# Fitting a minibinder to an acidic helix of ribonuclease Z

A surface that mixes carboxylates with exposed nonpolar side chains poses two problems at once: a binder has to cover the greasy groups while leaving the charges either paired or in water. The site studied here, on ribonuclease Z from Flavobacteriia, was such a surface. The target sequence, possibly one domain of the protein, was paired with a 91-residue minibinder.

Target: MKIDQNSKYTLLYADEENIKVFLEKLNNELDNLEKENIIVTFSDNFKRKKEDFLLFLDIAAHKKELGTSFVLVYKDIDADDYPEDFNIVPTLTEAEDILDMEAMERELGF

Starting binder: GKEIPRDFKRALRLARRMVDLYLELKAKPEVDRDIVREIYRLGGIFIRQSIKVYKKVINEEPDPKTARRTLKDLKQLLRIFARAMELVAPF

The two are predicted to dock like this:
């Protein structure tokens, strides 16, 4: 797991053997990232099944409770396979747009 | 292609500007009428830009999954806009 931080979010690059190994590492980092918006990207060769991304639902709910955003970036995703409020998008630009929109919602008292 | 994401980003920037102006309006001790007018001016531009994005998605986006995602994002942005205008209305 590679970590790159900027003023708007922490970018996590998942390059582990599989999603479960990545999730173990991410769960160990969550306390350090409590106030951070998180975008997760994946290596081109990252092994996954489409249902594996559902393993992020608890983390996403936790980040939402903390008043932060959590977004997965993965090419070739069908968003219809996931809950409507689960943020998974094919590009980093779309993830950044989600963060901006959710920040505006929080600023307006949603 | 590239036109739809660029046009959506333009709508997003307009919404961001409107939200920032509302926060400035709220932070001031007195109502700044110039800020109120600017929010409404940008709101008109935002609506026209949102219609442009919607029309391009309907007419020009061949991938139905991309179209649905873009329309979902546009709907979210319109809800942000509606809330911002609701909060500005009493000023």
């Amino acid at each position: 797991m590679k970590i790159d931080q900027n003023s708007k979010y922490t970018l996590l690059y998942a390059d582990e053997e599989n999603i479960k190994v990545f999730l173990e590492k991410l769960n160990n980092e969550l306390d350090n990232l409590e106030k951070e918006n998180i975008i997760v990207t994946f290596s081109d060769n990252f092994k996954r099944k489409k249902e594996d991304f559902l393993l992020f639902l608890d983390i996403a709910a936790h980040k939402k409770e903390l008043g932060t955003s959590f977004v997965l970036v993965y090419k070739d995703i069908d968003a219809d396979d996931y809950p409507e409020d689960f943020n998974i998008v094919p590009t980093l630009t779309e993830a950044e747009d989600i963060l901006d929109m959710e920040a505006m919602e929080r600023e307006l008292g949603f | 292609g590239k036109e739809i994401p660029r046009d959506f980003k333009r709508a997003l920037r307009l919404a961001r500007r409107m939200v920032d102006l509302y926060l400035e309006l709220k932070a001031k001790p007195e109502v700044d009428r110039d800020i109120v007018r600017e929010i409404y001016r940008l709101g008109g531009i935002f609506i026209r830009q949102s219609i442009k994005v919607y029309k391009k998605v309907i007419n020009e986006e061949p991938d139905p999954k991309t179209a649905r995602r873009t329309l979902k994002d546009l709907k979210q942005l319109l809800r942000i806009f509606a809330r911002a205008m609701e909060l500005v209305a009493p000023f």

Nothing was measured in a laboratory: every structure and every outcome was computed.

In the starting model, binder helices 1 and 3 lay against a target helix bearing Met101, Met104 and Leu108, flanked by the acidic Glu94, Asp97, Asp100, Glu105 and Glu107. Helix 3 also reached the target's Asp78 and Asp80. Each step made one or two replacements in the current lead, meaning the best binder up to that point.

## The target's C-terminal helix and tail

Step 1 made R83F in helix 3, and predicted binding moved neither up nor down relative to the starting design. Binder Arg83 had rested against the target's Leu108 and Phe110 and hydrogen-bonded to the Leu108 backbone. Phenylalanine might seem a natural partner for these nonpolar residues, but the binder adopted a different pose in which Phe83 had no lasting contact. The replacement was not kept.

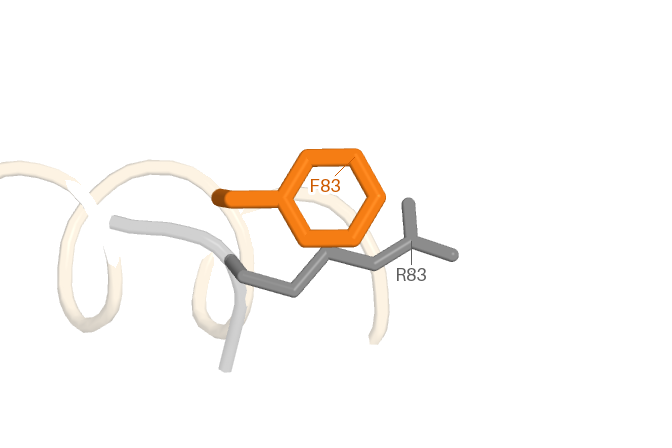
R83F, with the old binder laid onto the new pose, the old side chain gray and the new one orange; target residues, blue in close-ups, are too distant to be drawn here. Each close-up shows one of several predicted models, with close polar atoms joined by dashes; the discussion ignores those that don't recur across predictions.

For the R83Q variant of step 2, binding was expected to be on par with the current lead's. Glutamine can donate a hydrogen bond, yet it took over none of the arginine's contacts, and the pose again changed. Similar outcomes could therefore conceal different interfaces. Arg83 stayed in the binder.

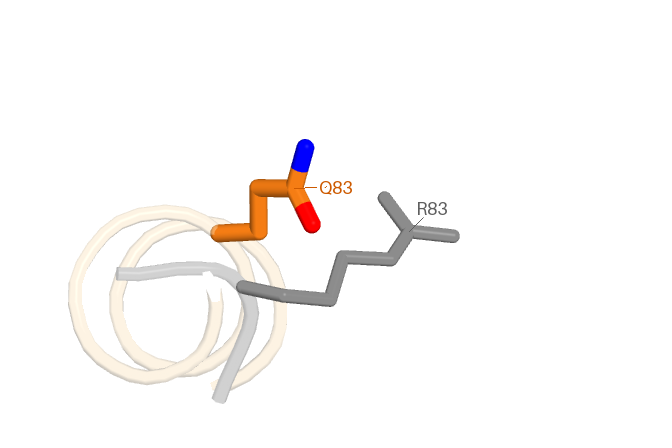
R83Q, with the old binder laid onto the new pose and no target residue near enough to draw.

With F8K and R16F together in step 3, predicted binding weakened. In helix 1, Phe8 had covered the target's Asp97 and Met101, while Arg16 had lain against target Met104 and formed a salt bridge with Glu107. The variant could not be placed reliably. Losing either the aromatic cover or the charge pair could have been responsible, and both replacements were dropped.

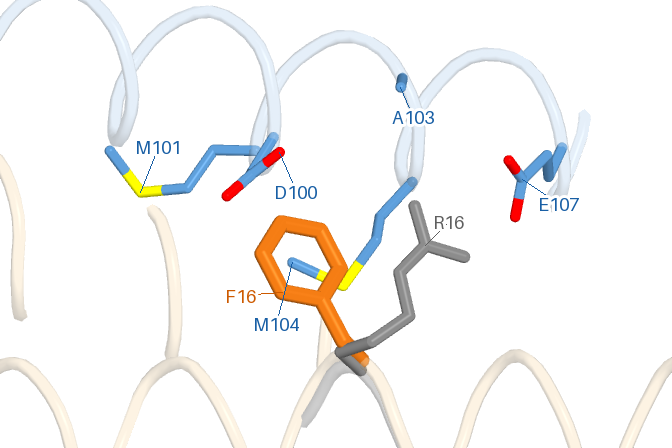
R16F, with the variant laid onto the earlier pose beside target Asp100, Met101, Ala103, Met104 and Glu107.

Under L12Y and L87W, in step 4, modelled binding was severely impaired. Binder Leu12 had touched the target's Asp97 and Asp100, and binder Leu87 had touched Leu108. No dependable pose remained. One or both larger rings may have been too bulky, and the pair was discarded.

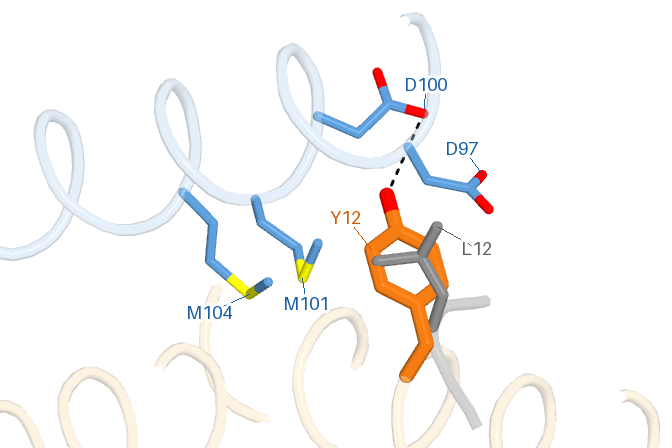
L12Y with target Asp97, Asp100, Met101 and Met104.

Modelling of step 5 suggested that, upon R16N and I80F, the binder retained its affinity. Ile80, in helix 3, had sat among the target's Met101, Met104 and Glu105. The binder now docked differently, with neither Asn16 nor Phe80 in steady contact, so the result did not show that the original interface could accommodate them. The current lead was unchanged.

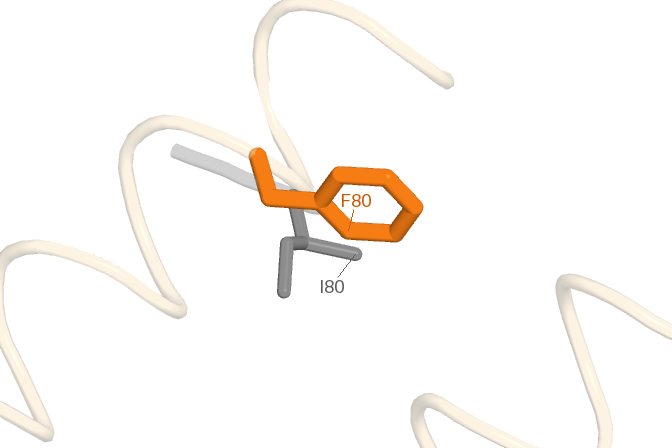
I80F, with the old binder laid onto the new pose and no target residue within drawing range.

What L23A produced in step 6 was far weaker predicted binding. Leu23, in helix 1, had leaned on target Glu107, and the alanine variant had no trustworthy placement. Glutamate has a nonpolar stem beneath its charge, and alanine was perhaps too short to reach it or to support the binder's own fold. Leucine was retained.

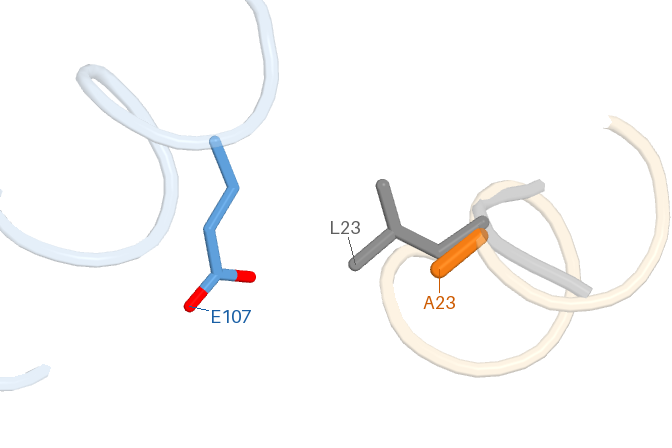
L23A, with the variant laid onto the earlier pose beside target Glu107.

## The helix 1 face and positions away from the contact surface

After M18I in step 7, predicted binding moved upward, and this variant became the current lead. Neither methionine nor isoleucine at this helix 1 position held a contact with the target, and binder Arg83 lost its hydrogen bond to the target's Leu108 backbone. The contacts did not explain the gain, although altered packing within the binder was one possibility.

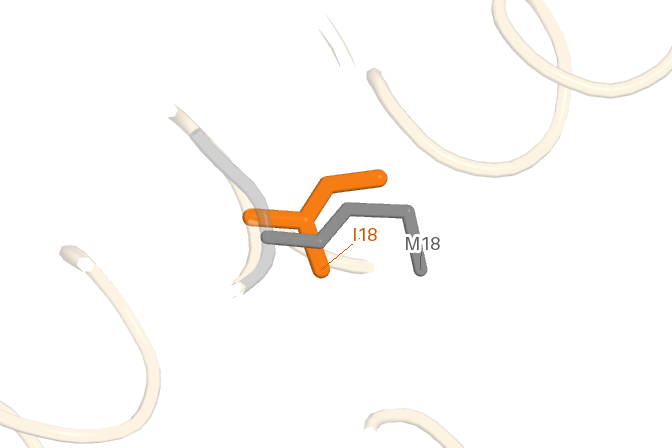
M18I, with no target residue close enough to be drawn.

For the F8A variant of step 8, binding was expected to be far weaker than the current lead's. Removing the ring that had covered target Asp97 and Met101 left no reliable pose. Unlike step 3, this replacement isolated binder Phe8. Both results fitted the inference that a large nonpolar surface was needed beside the methionine, and phenylalanine stayed.

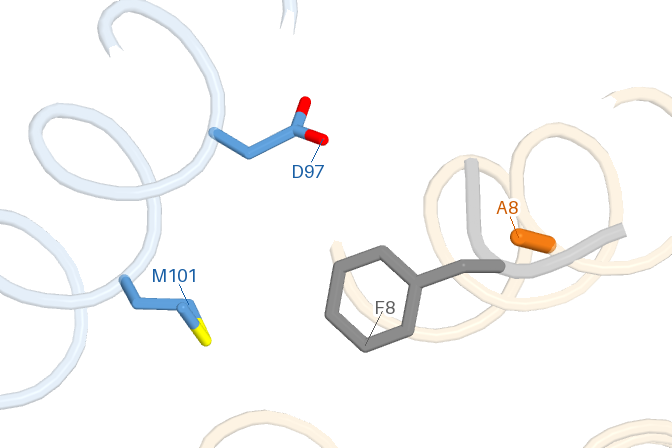
F8A, with the variant laid onto the earlier pose beside target Asp97 and Met101.

With Q49K in step 9, predicted binding improved greatly, and the replacement joined M18I in the current lead. Position 49, in binder helix 2, made no persistent target contact before or after, so direct contacts offered no explanation. An added positive charge might have favored an acidic target from a distance, or the lysine might have steadied the binder itself.

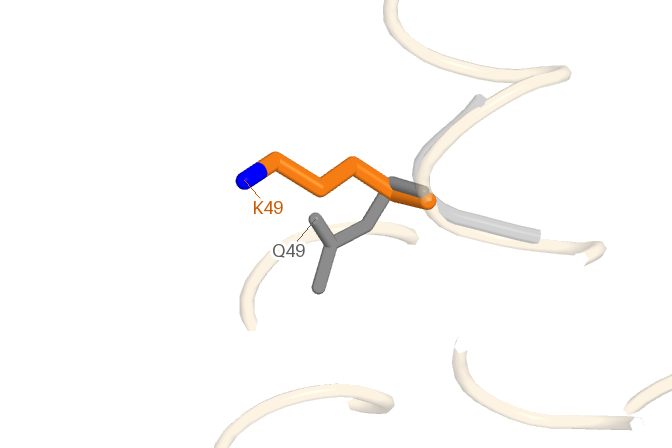
Q49K, with no target residue near enough to appear.

## Along helix 3, from target Asp80 to Phe110

Under R68K and A84F, in step 10, modelled binding was preserved. Binder Lys68 kept the arginine's salt bridge to target Asp80 and also lay against that residue. Binder Phe84 pressed on target Leu108, which alanine had only grazed, and binder Leu87 reached Phe110. However, the binder's Leu23, Gln76 and Ile80 lost their packing against target Glu107, Glu105 and Met104, respectively. Gains and losses may have cancelled, and the pair was not adopted.

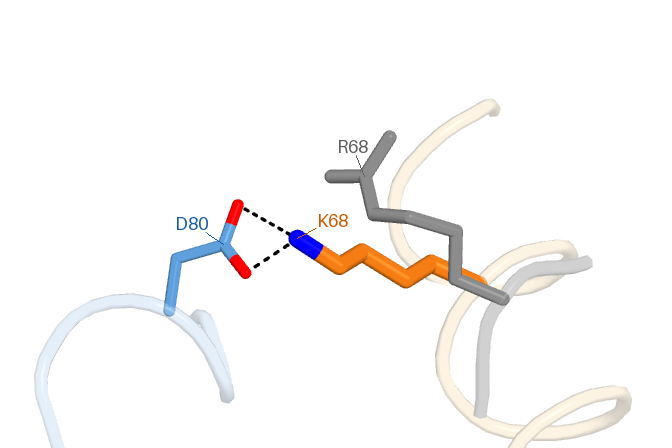
R68K with target Asp80.

Modelling of step 11 suggested that, upon R68Q and I80T, the binder lost much of its affinity. The pose changed, and neither new residue held on to the target. Glutamine lacked the charge that had paired with target Asp80, while threonine offered less nonpolar surface to Met101 and Met104. Either could have mattered, and both were dropped.

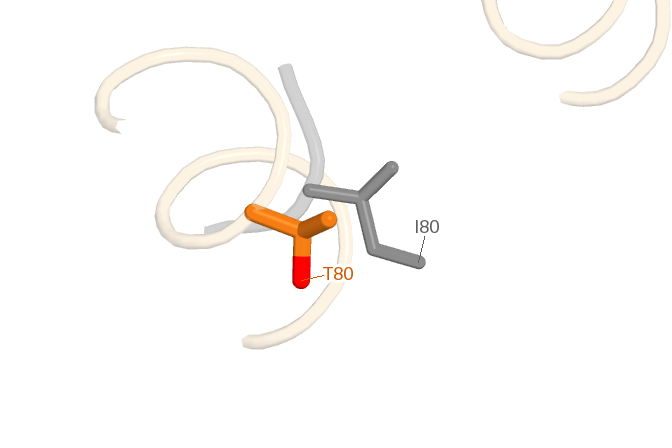
I80T, with the old binder laid onto the new pose and no target residue close enough to show.

What R83K produced in step 12 was essentially unaltered predicted binding. Lysine lay against target Leu108 and Phe110 as arginine had, presumably because both have long aliphatic stems. The current lead kept its arginine.

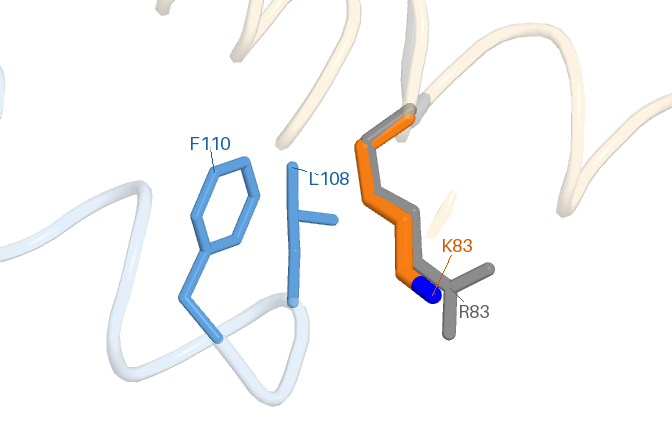
R83K with target Leu108 and Phe110.

After K9R and I80M in step 13, predicted binding moved sharply downward. Lys9, in helix 1, had formed a salt bridge with target Asp97, and binder Ile80 had nestled against the two target methionines. Although the replacements conserved charge and nonpolar character, respectively, no convincing pose emerged. Side-chain shape probably mattered at one or both positions, and neither change was kept.

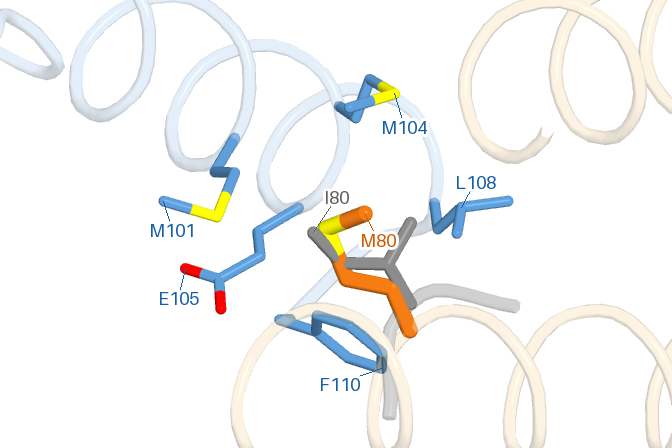
I80M with target Met101, Met104, Glu105, Leu108 and Phe110.

For the variant carrying R33E and A84L in step 14, binding was expected to match the current lead's. Position 33, in helix 2, had no steady target contact with either charge. Binder Leu84 gained a fuller contact with target Leu108 while binder Arg83 lost its own, apparently trading one for the other. The variant was set aside.

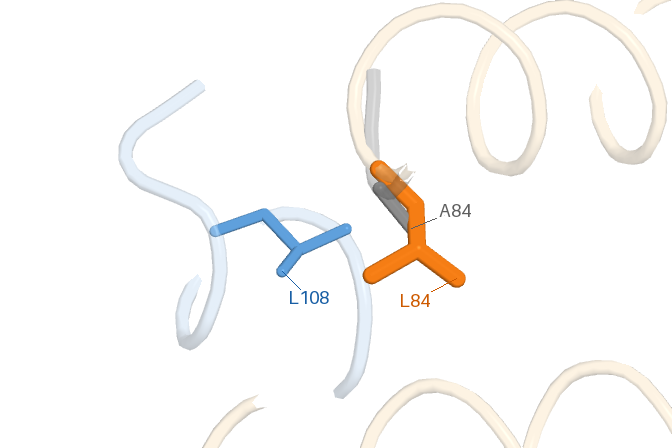
A84L with target Leu108.

With R68K and D73Y in step 15, predicted binding improved, and both entered the current lead. Binder Asp73 had touched target Met101 but placed a negative charge near Glu94. Tyr73 instead hydrogen-bonded to that glutamate and spread its ring across the target's Glu94, Ile98 and Met101. Binder Lys68 again paired with target Asp80. Packing against target Glu94 was also gained by binder Ile4 and lost by binder Arg69.

Exchanging a repulsion for a hydrogen bond and broader nonpolar contact was a plausible explanation. Neither replacement was tested alone, however, so the gain belonged to the pair.

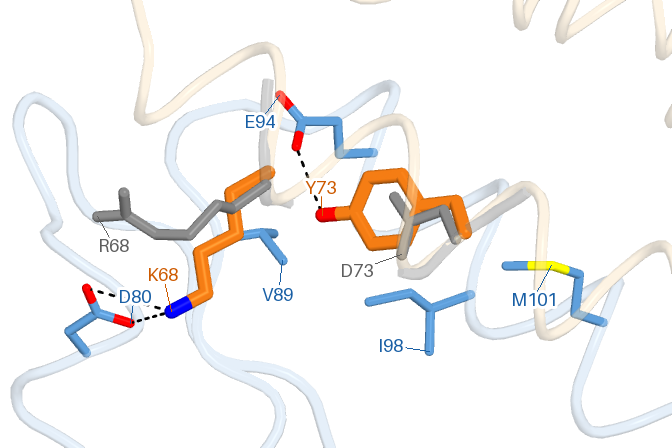
D73Y and R68K with target Asp80, Val89, Glu94, Ile98 and Met101.

## Around target Phe110, Glu107 and Asp78

Under R79E, in step 16, modelled binding was preserved. This helix 3 position only brushed target Phe110 with either side chain, which may be why reversing its charge mattered little. The replacement was not carried forward.

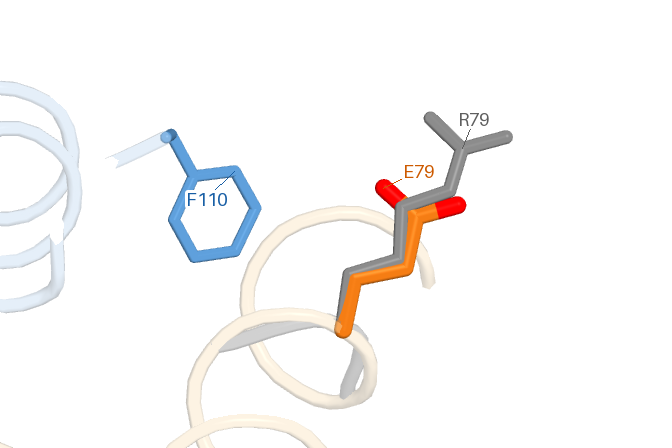
R79E with target Phe110.

Modelling of step 17 suggested that, upon L23R, the binder retained its affinity. Arginine kept the leucine's packing against target Glu107 and added a salt bridge to it, while binder Arg79 settled against target Phe110. Taken with L23A, this implied that sufficient side-chain length mattered more here than charge. The current lead kept Leu23.

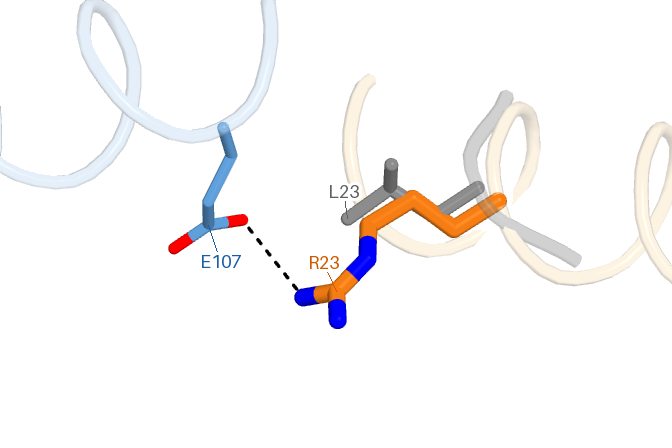
L23R with target Glu107.

What R69M produced in step 18 was about the same predicted binding. Arg69, in helix 3, had touched target Pro90 and paired with Glu94, whereas methionine lay against target Ala79 and Val89. Binder Lys65 switched its salt bridge from target Asp78 to Asp76, binder Lys68 gained one with Asp78, and binder Lys72 packed against target Glu84. The binder's Ile4 and Gln76 lost packing against target Glu94 and Glu105, respectively. The many nearby carboxylates seemed to offer alternative partners, and the current lead stood.

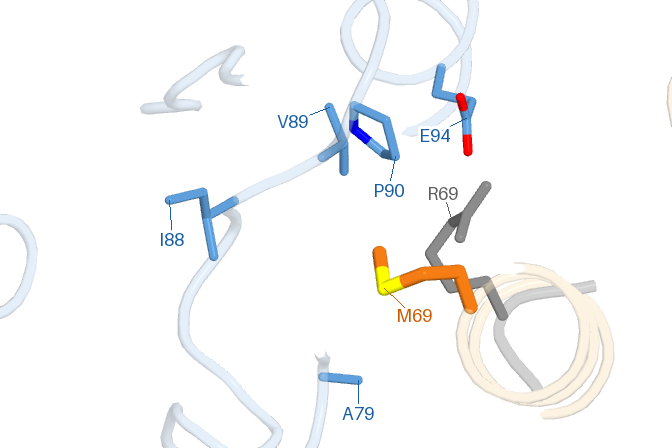
R69M with target Ala79, Ile88, Val89, Pro90 and Glu94.

After K65E and R79K in step 19, predicted binding moved neither up nor down. Binder Glu65 still touched target Asp78, but the lysine's salt bridge gave way to like charges near Asp78 and Asp80. Binder Lys68 lost its packing against Asp80, while binder Lys79 made fuller contact with target Phe110. The contacts did not clearly explain this tolerance, though water may have screened the repulsion. Neither replacement was kept.

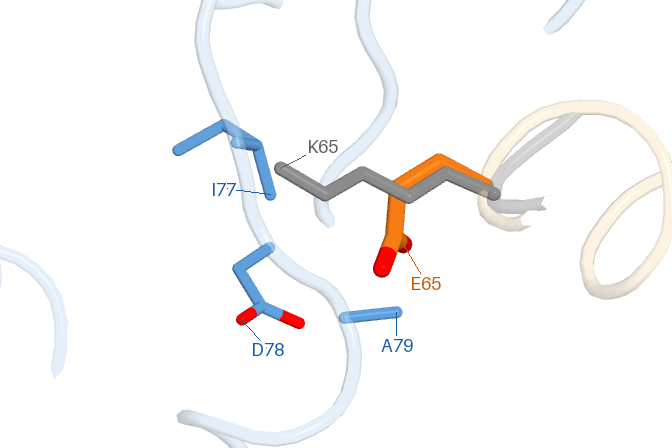
K65E with target Ile77, Asp78 and Ala79.

## The interface as a whole

The best design carried M18I, Q49K, R68K and D73Y, and was predicted to bind far better than the starting binder.

Final binder: GKEIPRDFKRALRLARRIVDLYLELKAKPEVDRDIVREIYRLGGIFIRKSIKVYKKVINEEPDPKTAKRTLKYLKQLLRIFARAMELVAPF

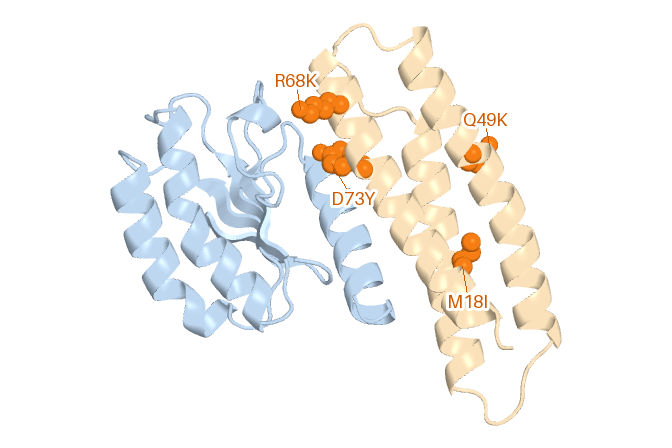
The whole final complex, with the target pale blue, the binder pale orange and the side chains that differ from the start as orange spheres.

The predictions favored nonpolar cover for the target's Met101, Met104 and Leu108, supplied by binder residues including Phe8, Ala15, Val19, Tyr22, Leu77, Ile80 and Leu87. Single replacements gave the clearest support for a large hydrophobic side chain at position 8 and for one long enough to reach target Glu107 at position 23. Around this strip, the binder's Lys9, Arg16, Lys65, Lys68 and Arg69 paired with target carboxylates, although variants lacking the positive charge at 65 or 69 held their ground. Tyrosine at 73, in place of an acid facing target Glu94, was favored together with lysine at 68. Binder Ile18 and Lys49 each helped without steady target contact.

The predictions argued against trimming positions 8 or 23 to alanine. They also disfavored four pairs whose members were not separated: F8K with R16F, L12Y with L87W, R68Q with I80T, and K9R with I80M. Variants at 79, 83 and 84 brought no predicted gain. Overall, the models favored preserving the close fit over the target's methionines and meeting the surrounding acids with basic or hydrogen-bonding side chains.